Mutating a nanobody against a fibronectin type-III domain-containing protein

A tryptophan set in a β-strand is the most distinctive residue of the site on this target, a fibronectin type-III domain-containing protein. The binder was a 121-residue nanobody, numbered sequentially along its chain. All structures, and every verdict on whether binding rose, fell or held, were computed rather than measured.

Target: MPAPDLEIVAGTTFGFEVTWEDGSGTQTPIDISGCAVRFQVRTGTDKLLVDCSTENGCIEVTDPATGIIAVQVKPEQTRGHYPSQWEGADYELRVYFPSGDVYSILRGRAKLLRGAIHD

Starting nanobody: QVQLVESGGGLVQPGGSLRLSCAASGILGRVTSMGWYRQAPGKQRELVARSYDDGRTEYADSVKGRFTISRDNDKSTVYLQMNSLKPEDTAVYYCNIEEYFSESGVTLKSWGQGTQVTVSS

Computed backbone of the complex, before any changes:
């Protein structure tokens, strides 16, 4: 099943939560203790539009043993953006293990919406 | 992304009843659970009731015997029947859906915008 598209209103707080689970019949959460997590949005021409990580405070791993990841894109990361800048934009969520293993756990399209309030 | 629309909230006297509805659209993953959470001013969001895809249900102790969760899988809708309402039940009630994406092995949690329930004399 493909991942959902994300629609982000420029200049607003945007967040989502995911749990990463193994493919077993019980869908056991994957222990991500010690991992770094990164969420980025890039255009089709590889221009960086949003950069969130556990290092910059936009991502919280609230229960590492159960793989719970909370992503919060801050208003300043999208303030002043226009939908045309986001043409062909995709997002990706990656988990980086201390071992050096890197997993791409969620990918999809990202769209920017512009509200009536301009800051 | 999935869209959740809650309805059925309102003002009711103690002892009264309300039925909340949450219609989901844009579902792409396998729905593993749907449920209701609530948040009173100044408090943390708490689970009220949850219905799992295997038929199990879960209720907060404070609402057992008074609230009943049900689902209409054909309409992708979850309901919360709230009976014997008390002032302590006053809160914004949020619909929640969990979707599993087998290609990535992730469960995505989505929330509605909330519907106000007020119980006062």
């Amino acid at each position: 099943m493909p991942a959902p598209d994300l629609e982000i209103v420029a200049g607003t707080t945007f967040g989502f939560e995911v749990t990463w689970e193994d493919g077993s019949g019980t869908q056991t959460p994957i222990d991500i203790s010690g991992c770094a997590v990164r969420f980025q949005v890039r255009t089709g021409t590889d221009k960086l539009l949003v950069d969130c990580s556990t290092e910059n405070g936009c991502i919280e791993v609230t229960d590492p043993a159960t793989g719970i990841i909370a992503v919060q894109v801050k208003p300043e990361q999208t303030r002043g953006h226009y939908p045309s800048q986001w043409e062909g934009a995709d997002y990706e969520l990656r988990v980086y293990f201390p071992s050096g293993d890197v997993y791409s756990i969620l990918r999809g399209r990202a769209k920017l919406l512009r509200g009536a309030i301009h800051d | 992304q999935v869209q959740l629309v809650e309805s059925g909230g309102g003002l009711v006297q103690p002892g009264g009843s309300l039925r909340l509805s949450c219609a989901a659209s844009g579902i792409l993953g396998r729905v593993t659970s749907m449920g209701w959470y609530r948040q009173a001013p100044g408090k943390q969001r708490e689970l009220v009731a949850r219905s799992y895809d295997d038929g199990r249900t879960e209720y907060a102790d404070s609402v057992k015997g008074r609230f009943t969760i049900s689902r209409d899988n054909d309409k992708s809708t979850v309901y919360l029947q709230m009976n014997s309402l008390k002032p302590e039940d006053t809160a914004v009630y949020y619909c929640n859906i969990e979707e599993y994406f087998s290609e990535s092995g992730v469960t995505l949690k989505s929330w509605g915008q909330g519907t106000q329930v007020t119980v006062s004399s």

Each round mutated the best nanobody so far, called the reference, and was compared with it.

1. Phe101Leu, in CDR3, was expected to hurt binding. It exchanged an aromatic ring for a smaller, branched side chain. Neither version could be placed reliably on the target, so contacts offered no explanation. The starting design remained the reference.

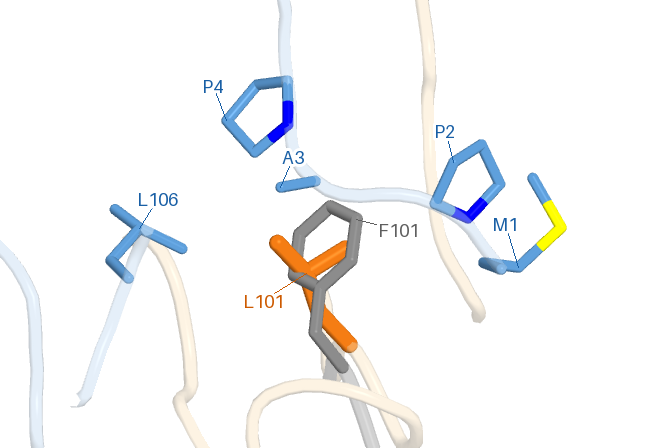
Phe101Leu near target Met1 to Pro4 and Leu106, with the old side chain gray, the new one orange and target residues blue. Each close-up shows one of several predicted models, with close polar atoms joined by dashes; the text counts only contacts that most of the models share.

2. For Arg30Lys + Thr32Arg + Ser104Gly + Val106Pro, the predicted effect was negative. The set added positive charge to CDR1 and altered backbone flexibility in CDR3, but the binding geometry stayed uncertain, and nothing was kept.

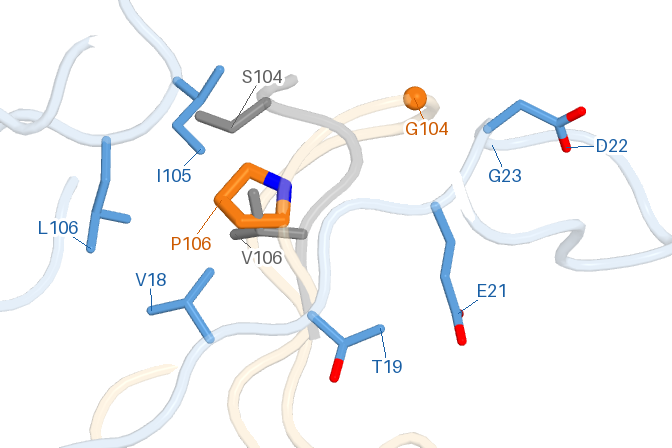
Val106Pro and Ser104Gly near target Val18, Thr19, Glu21, Ile105 and Leu106.

3. Leu28Tyr + Gly29Asp + Arg30Met + Gly105Val was predicted to be damaging. CDR1 and CDR3 each lost a flexible glycine, though without a dependable model of the complex the cause was unclear. The reference stood.

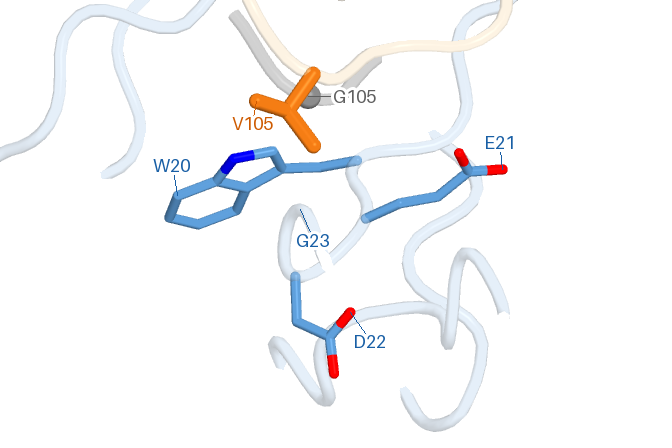
Gly105Val beside target Trp20, Glu21, Asp22 and Gly23.

4. With Gly105Gln + Leu108Trp, the nanobody was predicted to bind far more tightly, and a well-defined complex emerged. In CDR3, Trp108 lay against target Pro4, Leu6, Phe16, Val18 and Leu106, a hydrophobic patch suited to a broad indole ring. Binder Gln105 paired its backbone with that of target Glu21 and made further hydrogen bonds to the main chain of Glu21 and Gly23. Either mutation or both could have driven the gain, and both were carried forward.

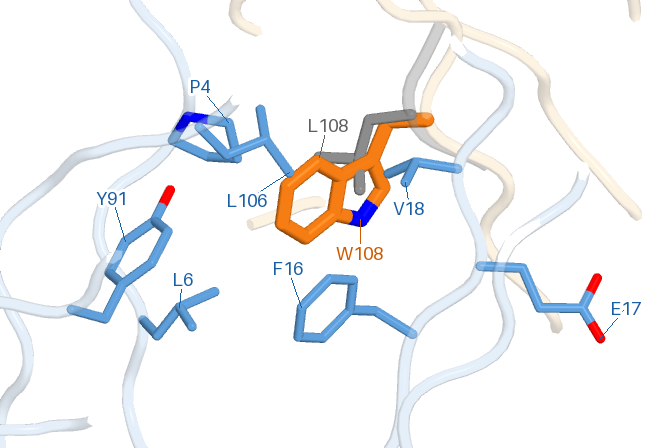
Leu108Trp among target Pro4, Leu6, Phe16, Val18, Tyr91 and Leu106.

5. Phe101Ile + Ser102Gly lowered predicted affinity and was discarded. In the reference, Phe101 rested along the target's N-terminus, Met1 to Pro4, while binder Ser102 hydrogen-bonded to the Met1 backbone. The mutant had no reliable placement, suggesting that this hold on the terminus helped position CDR3.

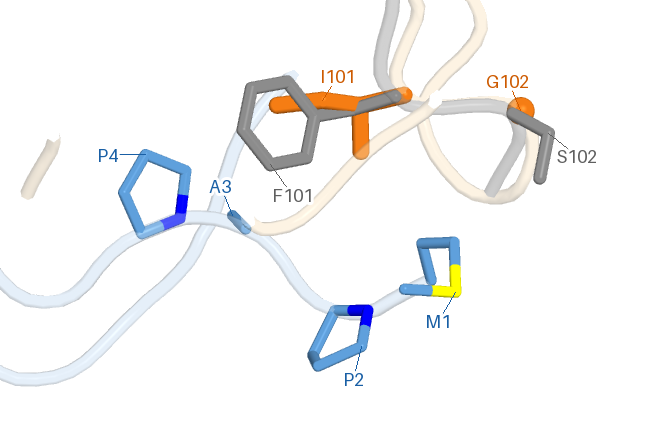
Phe101Ile and Ser102Gly beside target Met1, Pro2, Ala3 and Pro4.

6. Lys109His, in CDR3, was predicted to be advantageous. Histidine preserved lysine's backbone pairing with target Glu17 and its hydrogen bond to Thr19, while extending the packing from Glu17 to Val18 and Thr19. The compact ring probably fitted this strand better than a flexible chain. Binder Arg30 and Gln105 also gained packing against target Met1 and Gly23, respectively. This design became the reference.

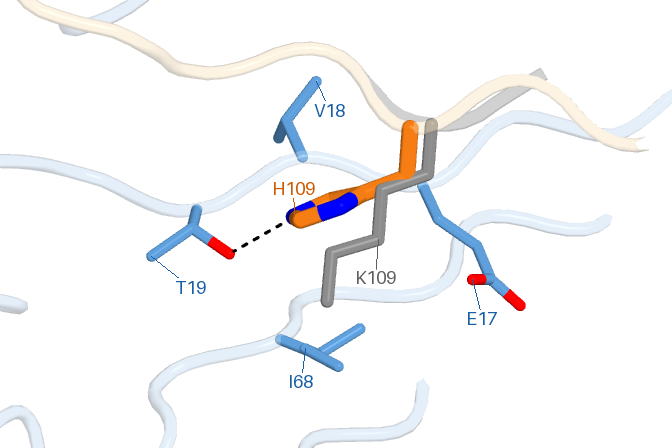
Lys109His with target Glu17, Val18, Thr19 and Ile68.

7. Tyr100Val + Phe101Tyr + Ser102Arg + Val106Thr had a strongly negative predicted effect and was dropped. Within CDR3, position 100 moved its contact from target Glu21 to Gln27, Tyr101 lost target Pro2, and Arg102 lacked the hydrogen bond to target Met1. Binder Thr106 lost target Val18 and brought a hydroxyl into the hydrophobic surroundings of target Trp20 and Leu106. No single mutation could be blamed.

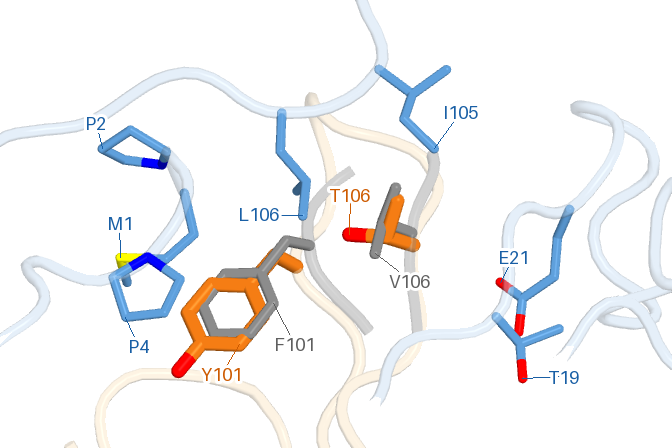
Val106Thr and Phe101Tyr near target Met1, Pro2, Pro4, Thr19 and Leu106.

8. The Tyr100Phe + His109Arg variant was predicted to bind more weakly. Binder Phe100 still touched target Glu21. Binder Arg109 formed a salt bridge with target Glu17 but gave up the packing on Val18 and Thr19 and the hydrogen bond to Thr19. The new charge pair apparently did not repay the variant's losses, and the reference was retained.

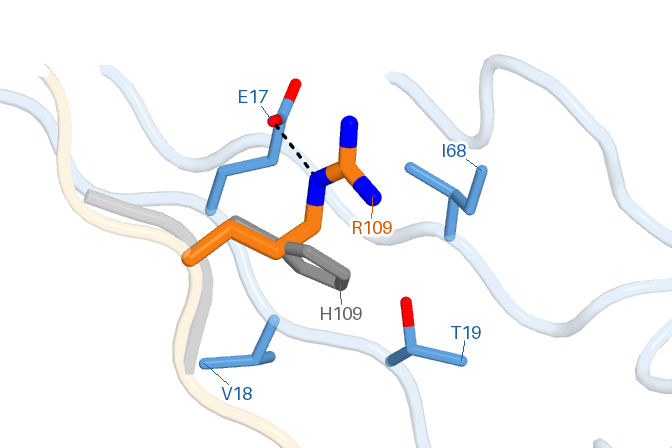
His109Arg with target Glu17, Val18, Thr19 and Ile68.

9. Tyr52Leu + Tyr100Gln was expected to hurt and was not adopted. Position 52, in CDR2, made no lasting target contact in either form. Binder Gln100 hydrogen-bonded to target Glu21 and Gln27, but binder Glu103 and Gln105 each lost a bond to the target backbone, perhaps because the loop shifted.

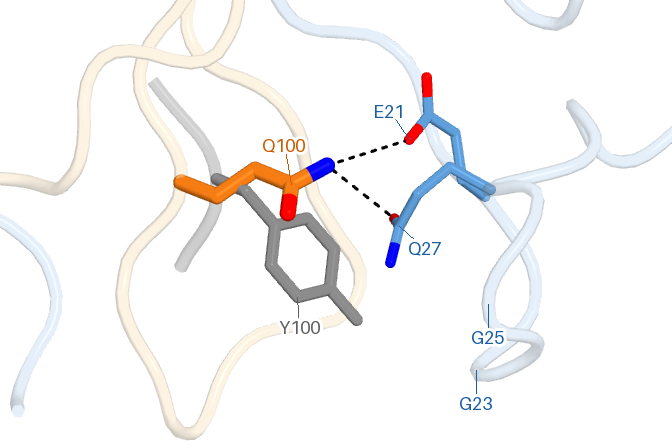
Tyr100Gln near target Glu21, Gly23, Gly25 and Gln27.

10. With Leu28Phe + Ser33Ala in CDR1, predicted affinity was lower. Binder Leu28 had leaned on target Pro4, whereas phenylalanine only grazed Met1, possibly reflecting a poorer fit. Neither residue at position 33 engaged the target consistently. The pair was set aside.

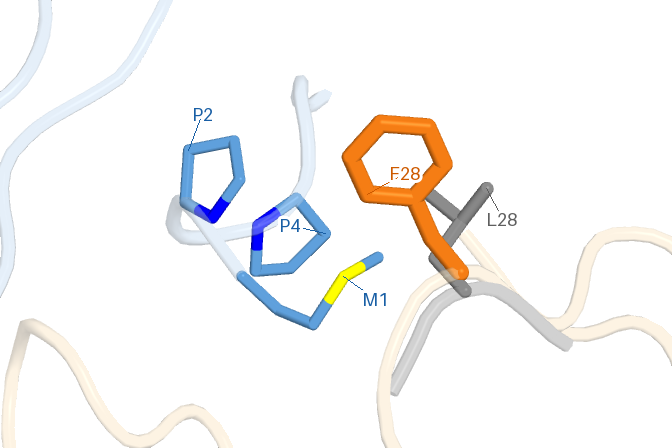
Leu28Phe near target Met1, Pro2 and Pro4.

11. Tyr100Asn was predicted to be severely damaging and was rejected. The short amide hardly reached target Glu21, where tyrosine had packed. Binder Leu28 and Arg30 lost their contacts with the target's N-terminus, and Gln105 lost a hydrogen bond to the target Glu21 backbone. This lone mutation suggested that tyrosine supported the interface well beyond its own contact.

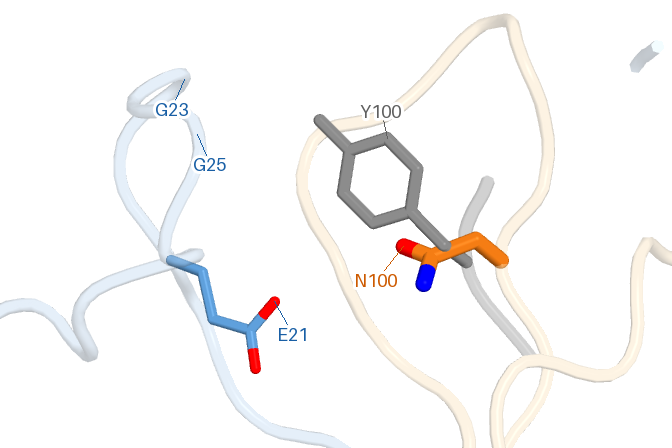
Tyr100Asn near target Glu21, Gly23 and Gly25.

12. The predicted effect of Leu28Ile + Arg30Tyr + Glu98His + Trp108Tyr was negative. Binder Ile28 kept target Pro4, Tyr30 lost target Met1, and CDR3 position 98 remained without a stable contact. The smaller, more polar Tyr108 no longer reached target Leu6 or Leu106, a plausible but unisolated cause. The reference was unchanged.

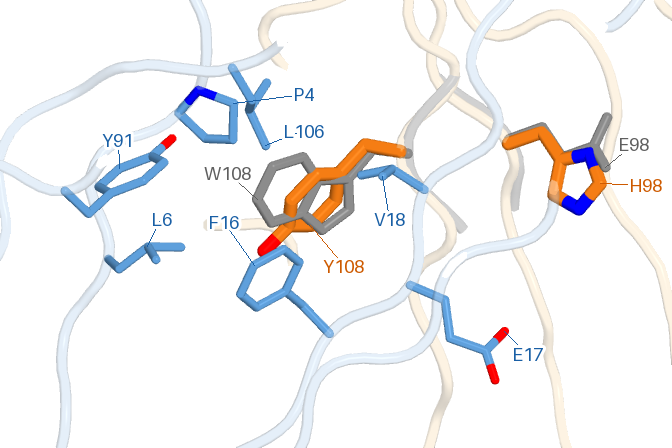
Trp108Tyr and Glu98His with target Pro4, Leu6, Phe16, Val18 and Leu106.

13. Ser104Tyr, in CDR3, was predicted to be tolerated, with about the same affinity. The ring settled against target Ala3 and Leu106, which serine had merely brushed. However, the binder's hydrogen bonding to target Met1 was rearranged and partly lost, perhaps cancelling the benefit. Serine stayed.

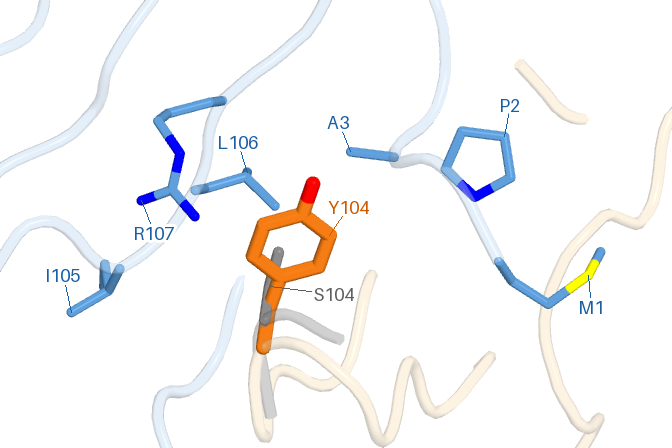
Ser104Tyr near target Met1, Ala3, Ile105, Leu106 and Arg107.

14. Leu28Thr + Arg30Phe + Phe101Tyr + Thr107Met was expected to help. In CDR3, Met107 kept the backbone pairing with target Thr19 and replaced a hydrogen bond to Glu21 with packing, for which its longer chain is suited. Binder Tyr101 covered target Met1 to Pro4 as phenylalanine had. The CDR1 contacts faded, but framework Gln1 gained backbone pairing with target Asp5 and contact with Leu6, and binder His109 added a bond to the target Thr19 backbone. Credit could not be divided, and all four mutations entered the reference.

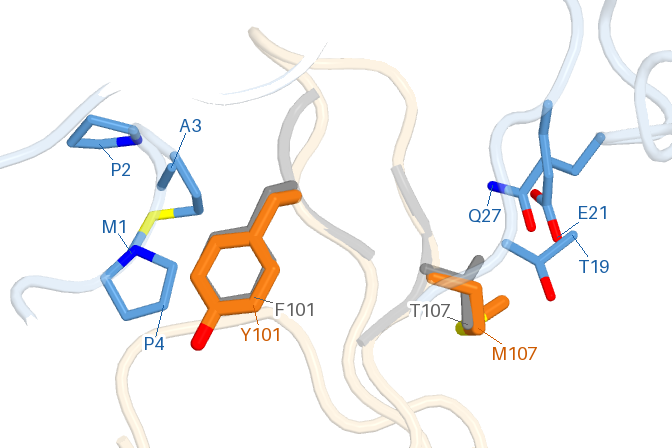
Phe101Tyr and Thr107Met with target Met1 to Pro4, Thr19, Glu21 and Gln27.

15. Thr28Phe gave lower predicted affinity. Phenylalanine packed against target Pro2, whereas threonine had only skimmed Met1 and Pro4, so the contacts did not explain the decline. Threonine was kept.

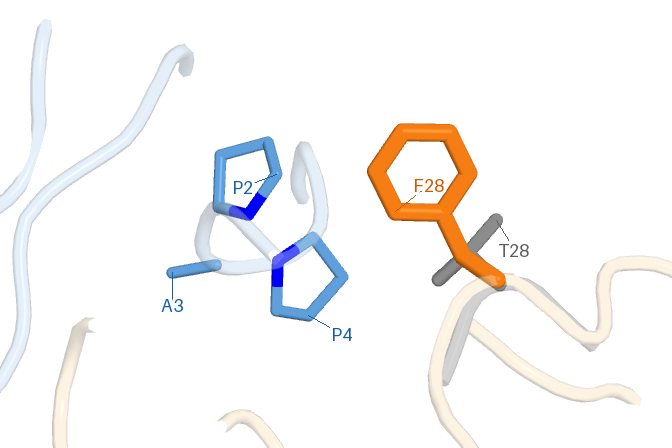
Thr28Phe near target Pro2, Ala3 and Pro4.

16. With Tyr101Ile + Trp108Phe, the nanobody was predicted to bind far more weakly. Binder Ile101 lost target Met1 and Pro2, and Phe108 fell short of target Leu6. Shrinking both side chains probably left too much nonpolar surface uncovered, despite a new contact between binder Val106 and target Ile105. Neither mutation was retained.

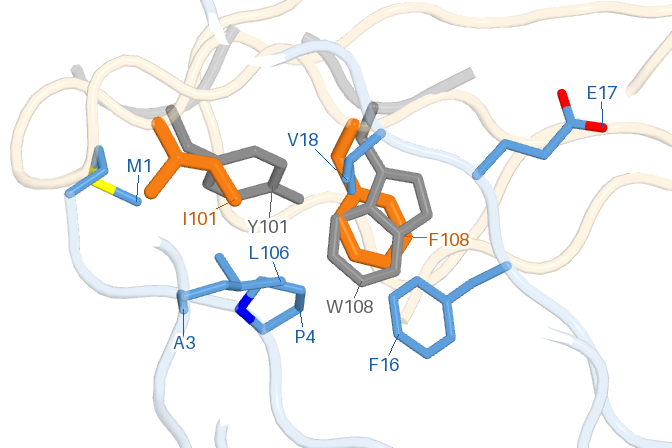
Trp108Phe and Tyr101Ile with target Met1, Ala3, Pro4, Phe16, Val18 and Leu106.

The best design came from round 14 and was predicted to bind far more tightly than the start. It carried Leu28Thr + Arg30Phe + Phe101Tyr + Gly105Gln + Thr107Met + Leu108Trp + Lys109His.

Final nanobody: QVQLVESGGGLVQPGGSLRLSCAASGITGFVTSMGWYRQAPGKQRELVARSYDDGRTEYADSVKGRFTISRDNDKSTVYLQMNSLKPEDTAVYYCNIEEYYSESQVMWHSWGQGTQVTVSS

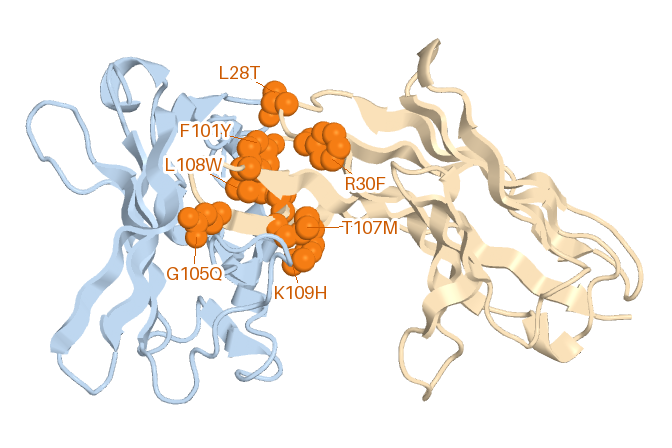
The final complex, with the target pale blue, the binder pale orange and side chains that differ from the start as orange spheres.

The predictions favored a binder whose CDR3 ran along the target's strand, with positions 105, 107 and 109 pairing backbone to backbone with target Glu21, Thr19 and Glu17. Histidine was preferred to lysine at 109, while glutamine at 105 and methionine at 107 were supported only in combination with other mutations. Hydrophobic coverage came from tryptophan at 108, spanning target Pro4, Leu6, Phe16, Val18 and Leu106, and from valine at 106, beside target Trp20. The models also favored tyrosine at 100, an aromatic ring at 101 along the target's N-terminus, and hydrogen bonds from binder Ser102 and Glu103 to the target Met1 backbone.

Designs were predicted to bind more weakly when they replaced binder Tyr100, put an aliphatic side chain at 101 or phenylalanine at 28, or included a smaller ring at 108 or arginine at 109, although those last two changes were never tested alone.